# A nanobody against a phage head-tail adapter protein

The starting design was a nanobody modelled against strands and loops of a phage head-tail adapter protein from Bacillales. All structures and binding outcomes described here were computed, and none was measured.

Target sequence: MMWRSVVGLIPVTIEKNEYKENVPVDGTPREVMCDVKSVGAREFYQAAAVGMKPEIIIAVRKVEYQDEPKLRYEGTVYHVVRTYSKNGEVLELTCSRFPMGG

Starting nanobody: QWQLVESGGGLVQAGGSLRLSCTASGRISDDYGMGWYRQTAGNEREWVAYISSRGTTQYADSVKGRFTISRDNAKNTVYLQMNSLKPEDTAVYYCAALSGVNFLFYRESVYESWGQGTPVTVSS

A model of the two together, with the target as the first chain:
Amino acid sequence: MMWRSVVGLIPVTIEKNEYKENVPVDGTPREVMCDVKSVGAREFYQAAAVGMKPEIIIAVRKVEYQDEPKLRYEGTVYHVVRTYSKNGEVLELTCSRFPMGG
Amino acid sequence: QWQLVESGGGLVQAGGSLRLSCTASGRISDDYGMGWYRQTAGNEREWVAYISSRGTTQYADSVKGRFTISRDNAKNTVYLQMNSLKPEDTAVYYCAALSGVNFLFYRESVYESWGQGTPVTVSS
Repeated sequence: MMWRSVVGLIPVTIEKNEYKENVPVDGTPREVMCDVKSVGAREFYQAAAVGMKPEIIIAVRKVEYQDEPKLRYEGTVYHVVRTYSKNGEVLELTCSRFPMGG
Repeated sequence: QWQLVESGGGLVQAGGSLRLSCTASGRISDDYGMGWYRQTAGNEREWVAYISSRGTTQYADSVKGRFTISRDNAKNTVYLQMNSLKPEDTAVYYCAALSGVNFLFYRESVYESWGQGTPVTVSS
């Protein structure tokens, strides 16, 4: 891993709107170092089975990820749809521009 | 095939405590987030709490500070510790399983498996 790119991890909390409906609220992005990978065939087919269209995989240090469901990379906001722990140090985030079930 | 079974419901006086358990027939591994919902008669299910596959928690405002969700993957079990119970907490409580990551974890539609429910009654 070269850790040559930067990603903004976006925390999300749930709040009530004026109609007492739950809505997601984005928090302040937190920048961490990352690597960017192509979506492999296995990841693509696994995501397609649940109706998602994965576009990129972002690898981060496991200790720096706090279950943020969204991230910003090079100006584009992505939804994390799956995580994969490759080893005890690295976590791969499978990302799509479209949320699941939303 | 996931099967979820809730237990621990019952009758309790206001101000009391109760702990709900949700045990899965399959392995609740690192791939699943888990949620608790509740429902009163004639109403839609209300999201109560969520715990991610990695242990991060979120709570509905109505229960924040009083309820705690936790998980024990070795026992395939998720818990809901309910303290300072109010009559308004009276409902049937359901647990549910969510594959992967979804920021819409407060919506019923994203969950793939549901338990049968355990009733909780809080008397005044």

Residues are numbered sequentially along each chain, not by an antibody scheme. The binder's CDR2 loop gathered around target Asp67, with hydrogen bonds from Ser52 and Thr56 and a salt bridge from Arg54. In CDR3, Val101 and Phe103 lay against target Pro69 and its surroundings, while Phe105 and Tyr106 joined framework Trp47 on target Ile14. Each trial was compared with the template, the best design up to that point.

## Trial 1

With Val101 changed to Ile and Tyr106 to Asn, the binder was predicted to bind far less strongly. Val101 had rested on target Pro69, Val80 and Val81, and Tyr106 on target Ile14, Asn22 and Pro24. No reliable pose emerged, leaving both crowding and loss of the aromatic ring as possible causes.

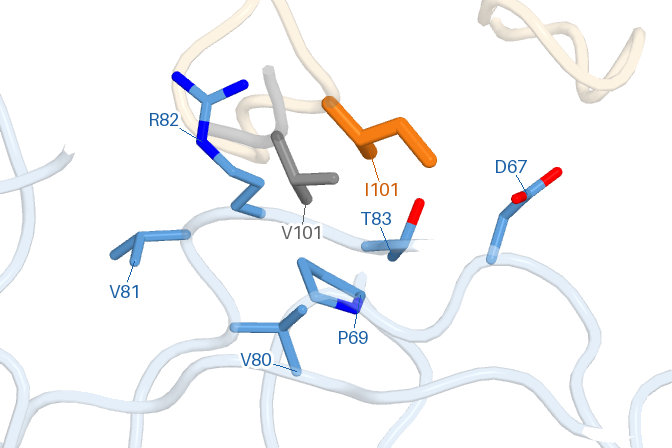
Val101 to Ile, overlaid on the template's pose near target Pro69, Val80 and Val81, with the old side chain gray, the new orange and target residues blue. The close-ups each come from a single predicted structure, whose polar contacts are dashed; only those that persist from model to model count as bonds in the text.

## Trial 2

For the Thr56 to Lys and Gln58 to Leu variant, computed binding strength shrank sharply. The original residues had hydrogen-bonded to target Asp67 and the Val12 backbone, respectively. Leucine's side chain cannot make such a bond, a plausible cost, although the variant's placement was uncertain.

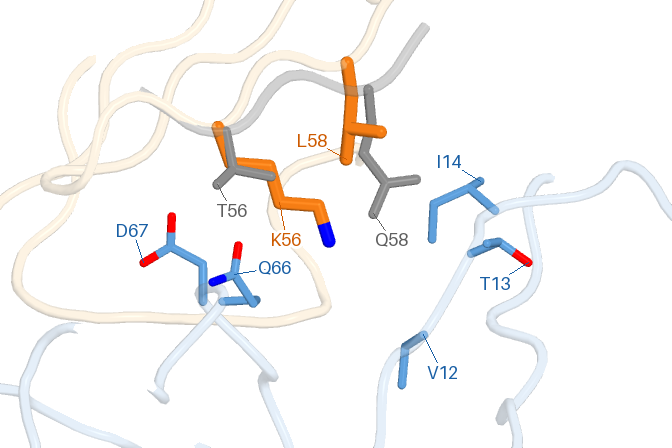
Thr56 to Lys and Gln58 to Leu, near target Val12 and Asp67.

## Trial 3

For the Ser99 to Arg variant, modelled binding persisted about unchanged. Serine had only grazed target Arg82, and arginine brought a like charge close to it without evident penalty. The mutation was not kept.

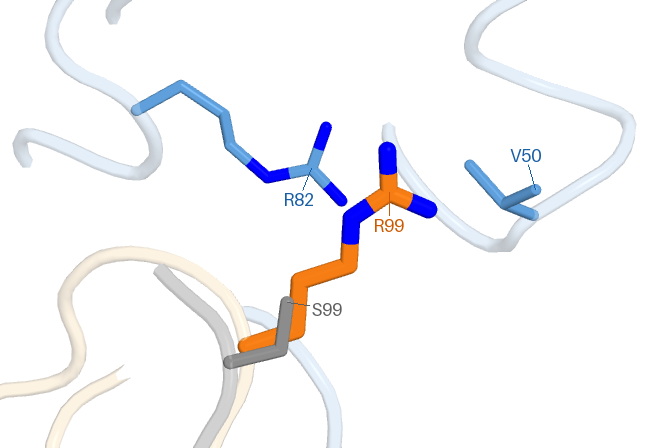
Ser99 to Arg, with target Val50 and Arg82.

## Trial 4

With Thr56 changed to Lys and Val110 to Arg, the binder was expected to bind less strongly. Thr56 had bonded to target Asp67, whereas Val110 had skimmed target Met100 and Gly101. Lysine might in principle pair with aspartate, but no dependable pose supported this.

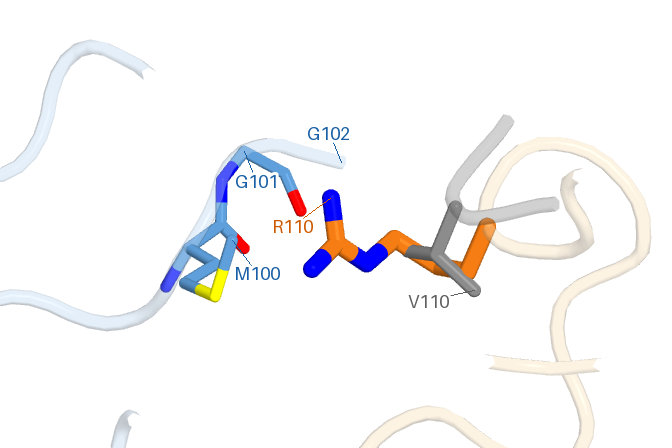
Val110 to Arg, beside target Met100, Gly101 and Gly102.

## Trial 5

For the Thr56 to His and Gln58 to Asp variant, predicted binding strength fell steeply, and the pose was unresolved. The side chains that had bonded to target Asp67 and Val12 were both replaced. Aspartate, unlike glutamine, ordinarily cannot donate a hydrogen bond, which may have contributed.

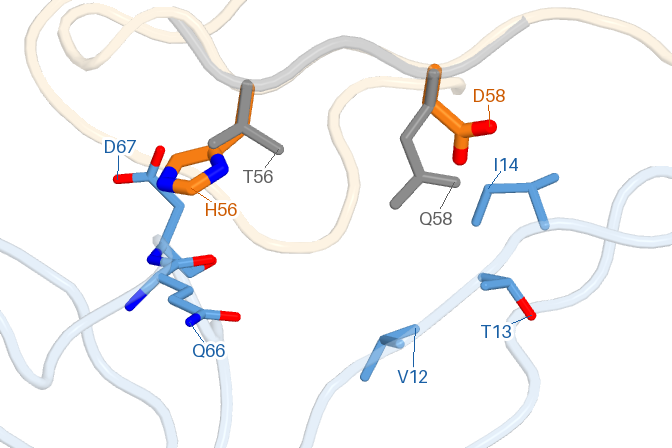
Thr56 to His and Gln58 to Asp, overlaid on the template's pose near target Val12 and Asp67.

## Trial 6

For Gln58 to Asn alone, modelled binding deteriorated. Asparagine kept the amide but was one methylene shorter. It perhaps failed to reach the backbone of target Val12, though the complex was too uncertain to show this.

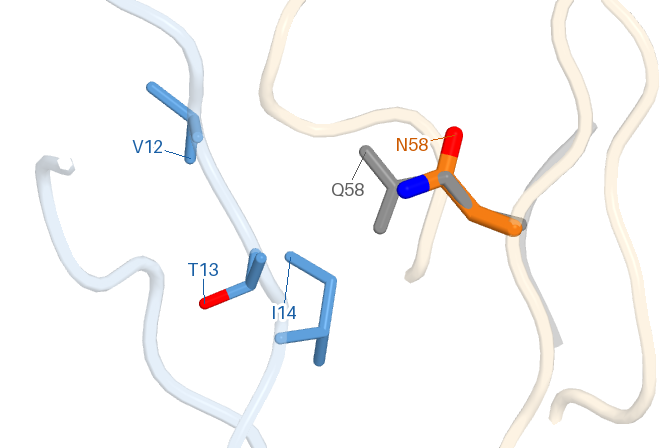
Gln58 to Asn, beside target Val12, Thr13 and Ile14.

## Trial 7

With Arg107 changed to Gln, the binder was predicted to bind less strongly. Arginine had made only glancing contact with target Gly102, and the variant lacked a convincing pose. The contacts did not explain the loss.

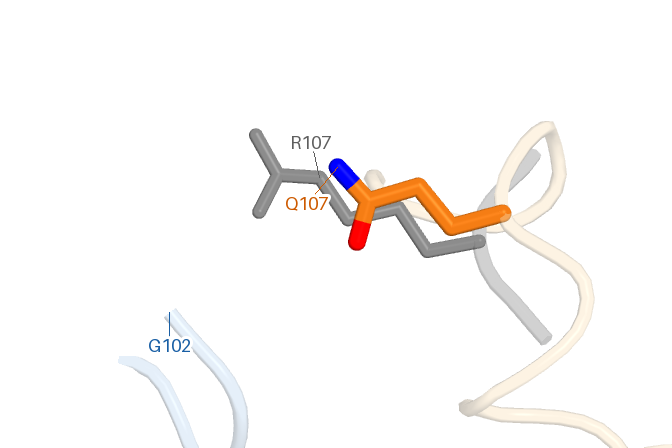
Arg107 to Gln, near target Gly102.

## Trial 8

For the Phe103 to Tyr variant, computed binding strength held roughly steady. The ring still met target Pro24, Pro69, His79 and Pro99, although no longer Lys70. The added hydroxyl appeared tolerable but was not adopted.

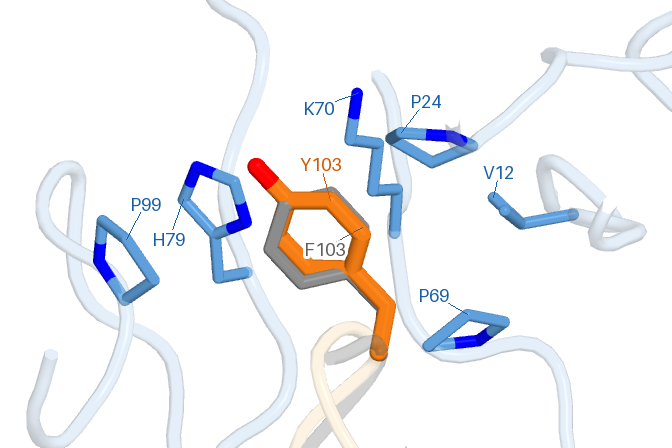
Phe103 to Tyr, among target Pro24, Pro69, Lys70, His79 and Pro99.

## Trial 9

For the Gly33 to Ser and Asn102 to Ser variant, predicted binding deteriorated. Gly33, in CDR1, had no consistent target contact, while Asn102 had hydrogen-bonded to the backbone of target Met100. The variant could not be placed reliably, and the two effects could not be separated.

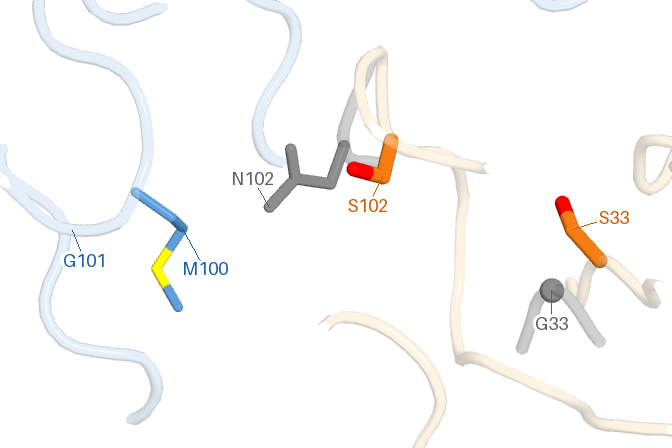
Asn102 to Ser and Gly33 to Ser, with target Met100 and Gly101.

## Trial 10

With Arg107 changed to Ile, the binder was expected to bind less strongly, and its pose was doubtful. Both a polar and a nonpolar replacement had now fared poorly. Arginine's charge may have mattered near Gly102, the end of the target chain, but so faint a contact could not establish that.

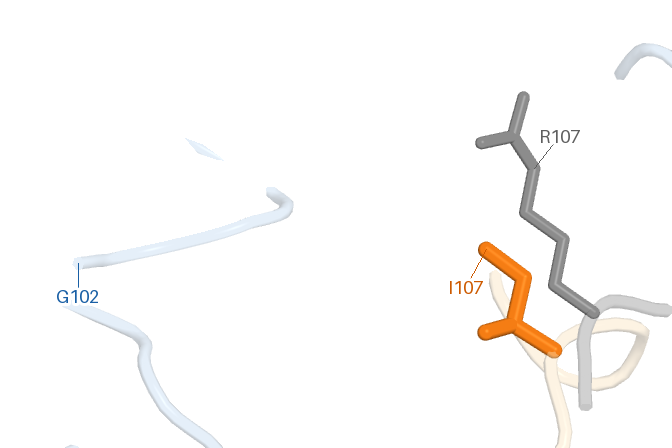
Arg107 to Ile, near target Gly102.

## Trial 11

For the Val101 to Met and Tyr106 to Val variant, modelled binding strength shrank greatly, with no trustworthy pose. As in trial 1, the side chain facing target Pro69 and Val80 grew, while the ring covering target Ile14 and Pro24 disappeared. Either change could have spoiled the fit.

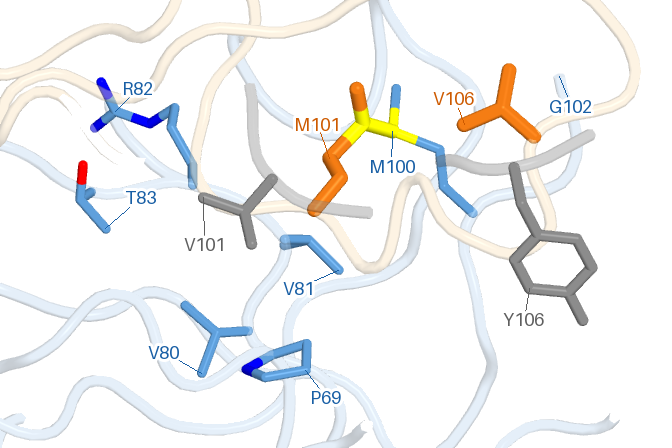
Val101 to Met and Tyr106 to Val, with target Pro69, Val80 and Val81.

## Trial 12

For the Phe103 to Tyr and Phe105 to Met variant, predicted binding remained much the same. Tyrosine occupied largely the old site, and methionine preserved the contact with target Ile14, suggesting that a ring was dispensable there. Binder Val101 lost its packing against target Val81. The starting design remained the template.

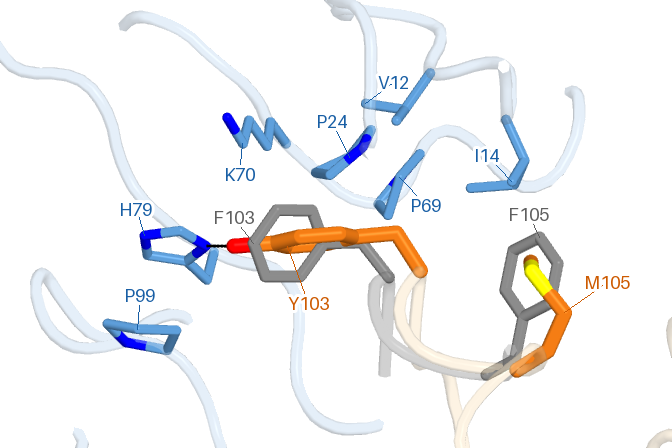
Phe103 to Tyr and Phe105 to Met, near target Ile14, Pro24 and Pro69.

## Trial 13

With Ser53 changed to Ala and Asn102 to Ser, the binder was predicted to bind more strongly, and both mutations entered the template. Ser53 had lacked a steady contact, but Ala53 made a backbone hydrogen bond to target Asp67, as did binder Arg54. Ser52 also packed against that aspartate, while Thr56 left it for the backbone of target Gln66.

Ser102 gave up the bond to target Met100 and only brushed Pro69, and binder Val101 lost its backbone bond to target Val81. The rearrangement around Asp67 may have outweighed these losses, although neither mutation was tested alone.

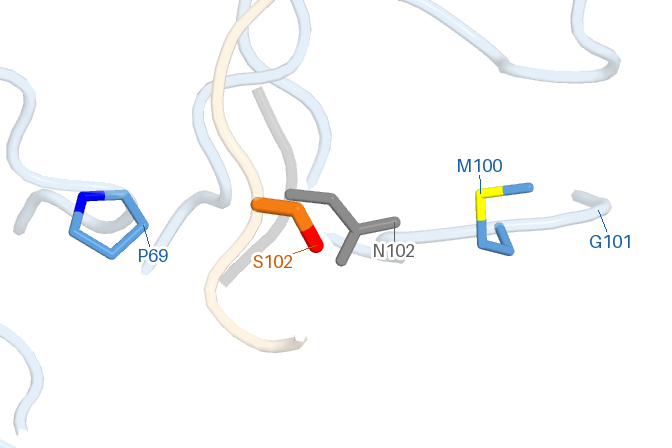
Asn102 to Ser, near target Pro69, Met100 and Gly101.

## Trial 14

For the Leu104 to Tyr variant, computed binding strength persisted at about the same level. Leucine had no regular partner, whereas tyrosine reached target Pro99, Met100 and Gly101. Binder Arg54 and Val101 lost contact with target Leu91 and Val80, respectively, perhaps offsetting this. The template kept leucine.

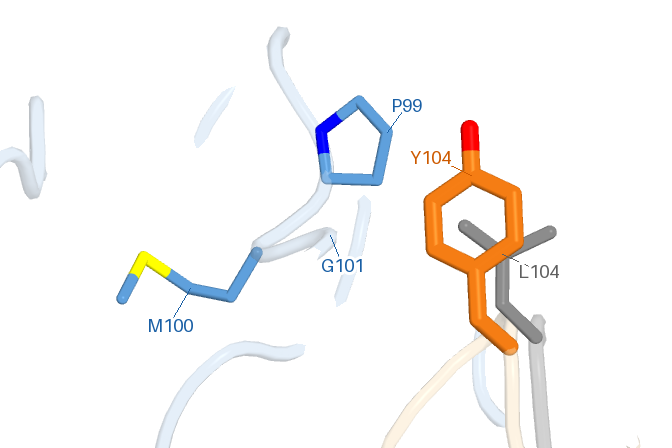
Leu104 to Tyr, beside target Pro99, Met100 and Gly101.

## Trial 15

For the Ser99 to Arg and Phe103 to Ala variant, modelled binding improved, and both mutations were carried forward. Serine's hydrogen bond to target Arg82 gave way to packing between the two arginines, despite their like charges. Ala103 retained target Val12, Pro69 and Lys70 but released Pro24, His79 and Pro99. The smaller residue may have let CDR3 settle better, though the contacts did not clearly explain the gain or assign it to either mutation.

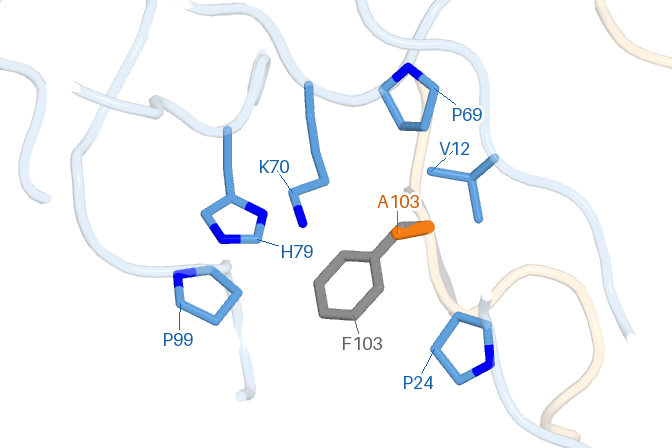
Phe103 to Ala, among target Val12, Pro24, Pro69 and Pro99.

## Trial 16

With Leu104 changed to Tyr on this template, the binder was expected to bind more strongly, and the mutation was retained. Leucine had scarcely reached target Pro24, while tyrosine lay against both Pro24 and Pro99. Aromatic rings pack well on prolines, and binder Phe103 had previously covered these two. Its removal plausibly opened a site that had been unavailable in trial 14.

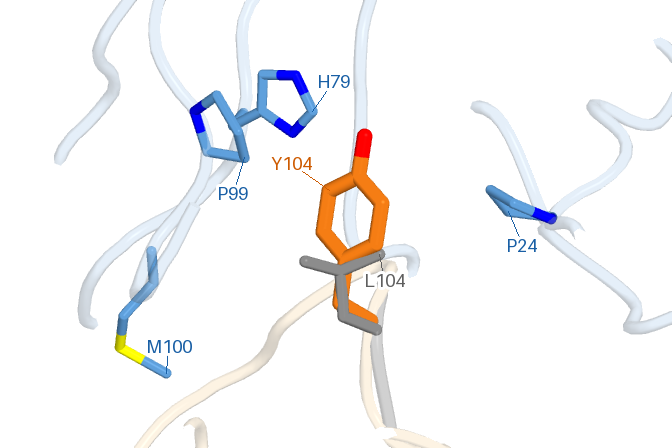
Leu104 to Tyr, near target Pro24, His79, Pro99 and Met100.

## Trial 17

For the Leu98 to Ile and Arg99 to Gln variant, predicted binding strength shrank. Leu98 had lightly touched target Met100, and Arg99 had held target Arg82 through packing and a backbone hydrogen bond. Neither replacement kept a stable contact, and losing Arg82 seemed the likelier cost.

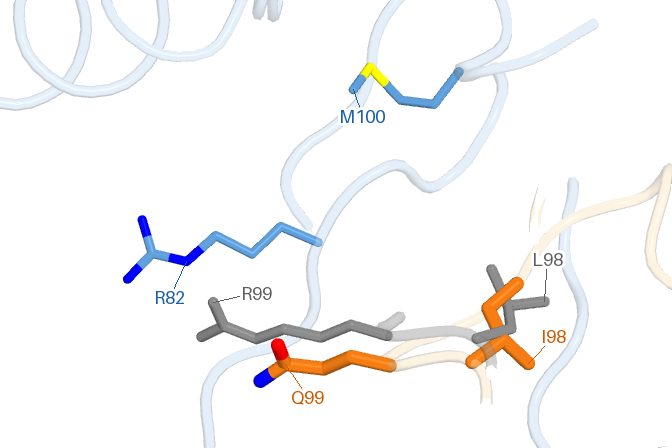
Arg99 to Gln and Leu98 to Ile, with target Arg82 and Met100.

## Trial 18

For the Gln58 to Trp variant, computed binding was about unchanged, and the template kept glutamine. Tryptophan lost the packing on target Thr13 but preserved the bond to the Val12 backbone, presumably through its ring NH. Binder Thr56 returned from target Gln66 to Asp67, and binder Val101 regained its bond to target Val81, while Ala53 and Arg54 lost their backbone bonds to Asp67.

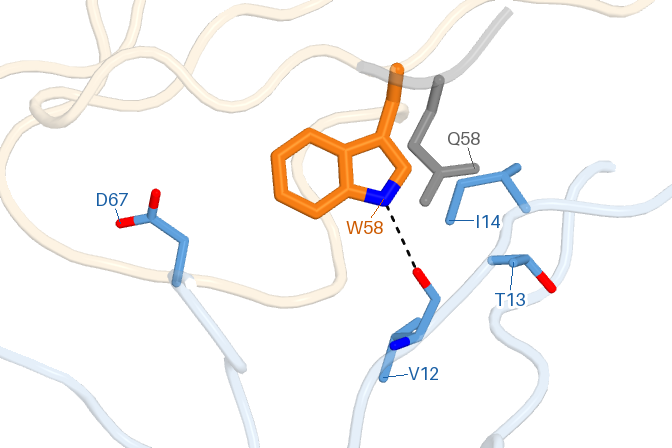
Gln58 to Trp, near target Val12, Thr13, Ile14 and Asp67.

## The best design

The best design came from trial 16 and carried Ser53 to Ala, Ser99 to Arg, Asn102 to Ser, Phe103 to Ala and Leu104 to Tyr. It was predicted to bind far better than the starting nanobody, with moderate confidence in the modelled interface.

Final sequence: QWQLVESGGGLVQAGGSLRLSCTASGRISDDYGMGWYRQTAGNEREWVAYISARGTTQYADSVKGRFTISRDNAKNTVYLQMNSLKPEDTAVYYCAALRGVSAYFYRESVYESWGQGTPVTVSS

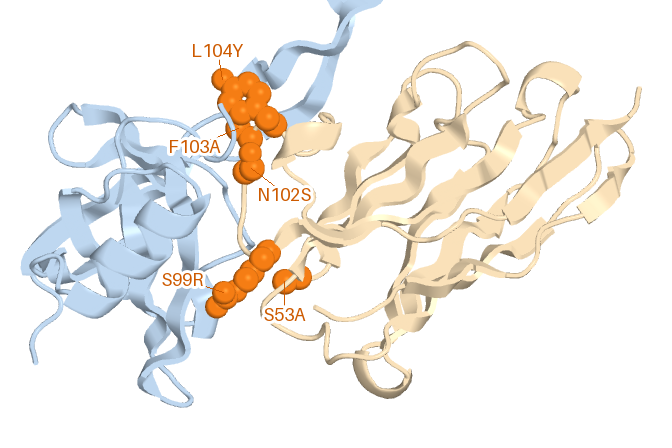
The final complex, with the target pale blue, the binder pale orange and the mutated side chains as orange spheres.

## What this target wants from a binder

The predictions favored surrounding target Asp67 with hydrogen bonds from binder Ser52 and the backbone at 53 and 54, together with a salt bridge from Arg54. Position 58 appeared to need a donor long enough to reach the target's Val12 backbone, such as glutamine or tryptophan.

In CDR3, they favored arginine at 99 against target Arg82, valine at 101 against Pro69 and Val80, and a small residue at 103 paired with tyrosine at 104 on Pro24 and Pro99. Target Ile14 was covered by binder Trp47, Tyr106 and a hydrophobic residue at 105.

The predictions argued against shortening Gln58 or replacing Arg107 with a neutral residue. They also disfavored larger residues at 56 or 101 and loss of the ring at 106, although those changes were tested only in pairs.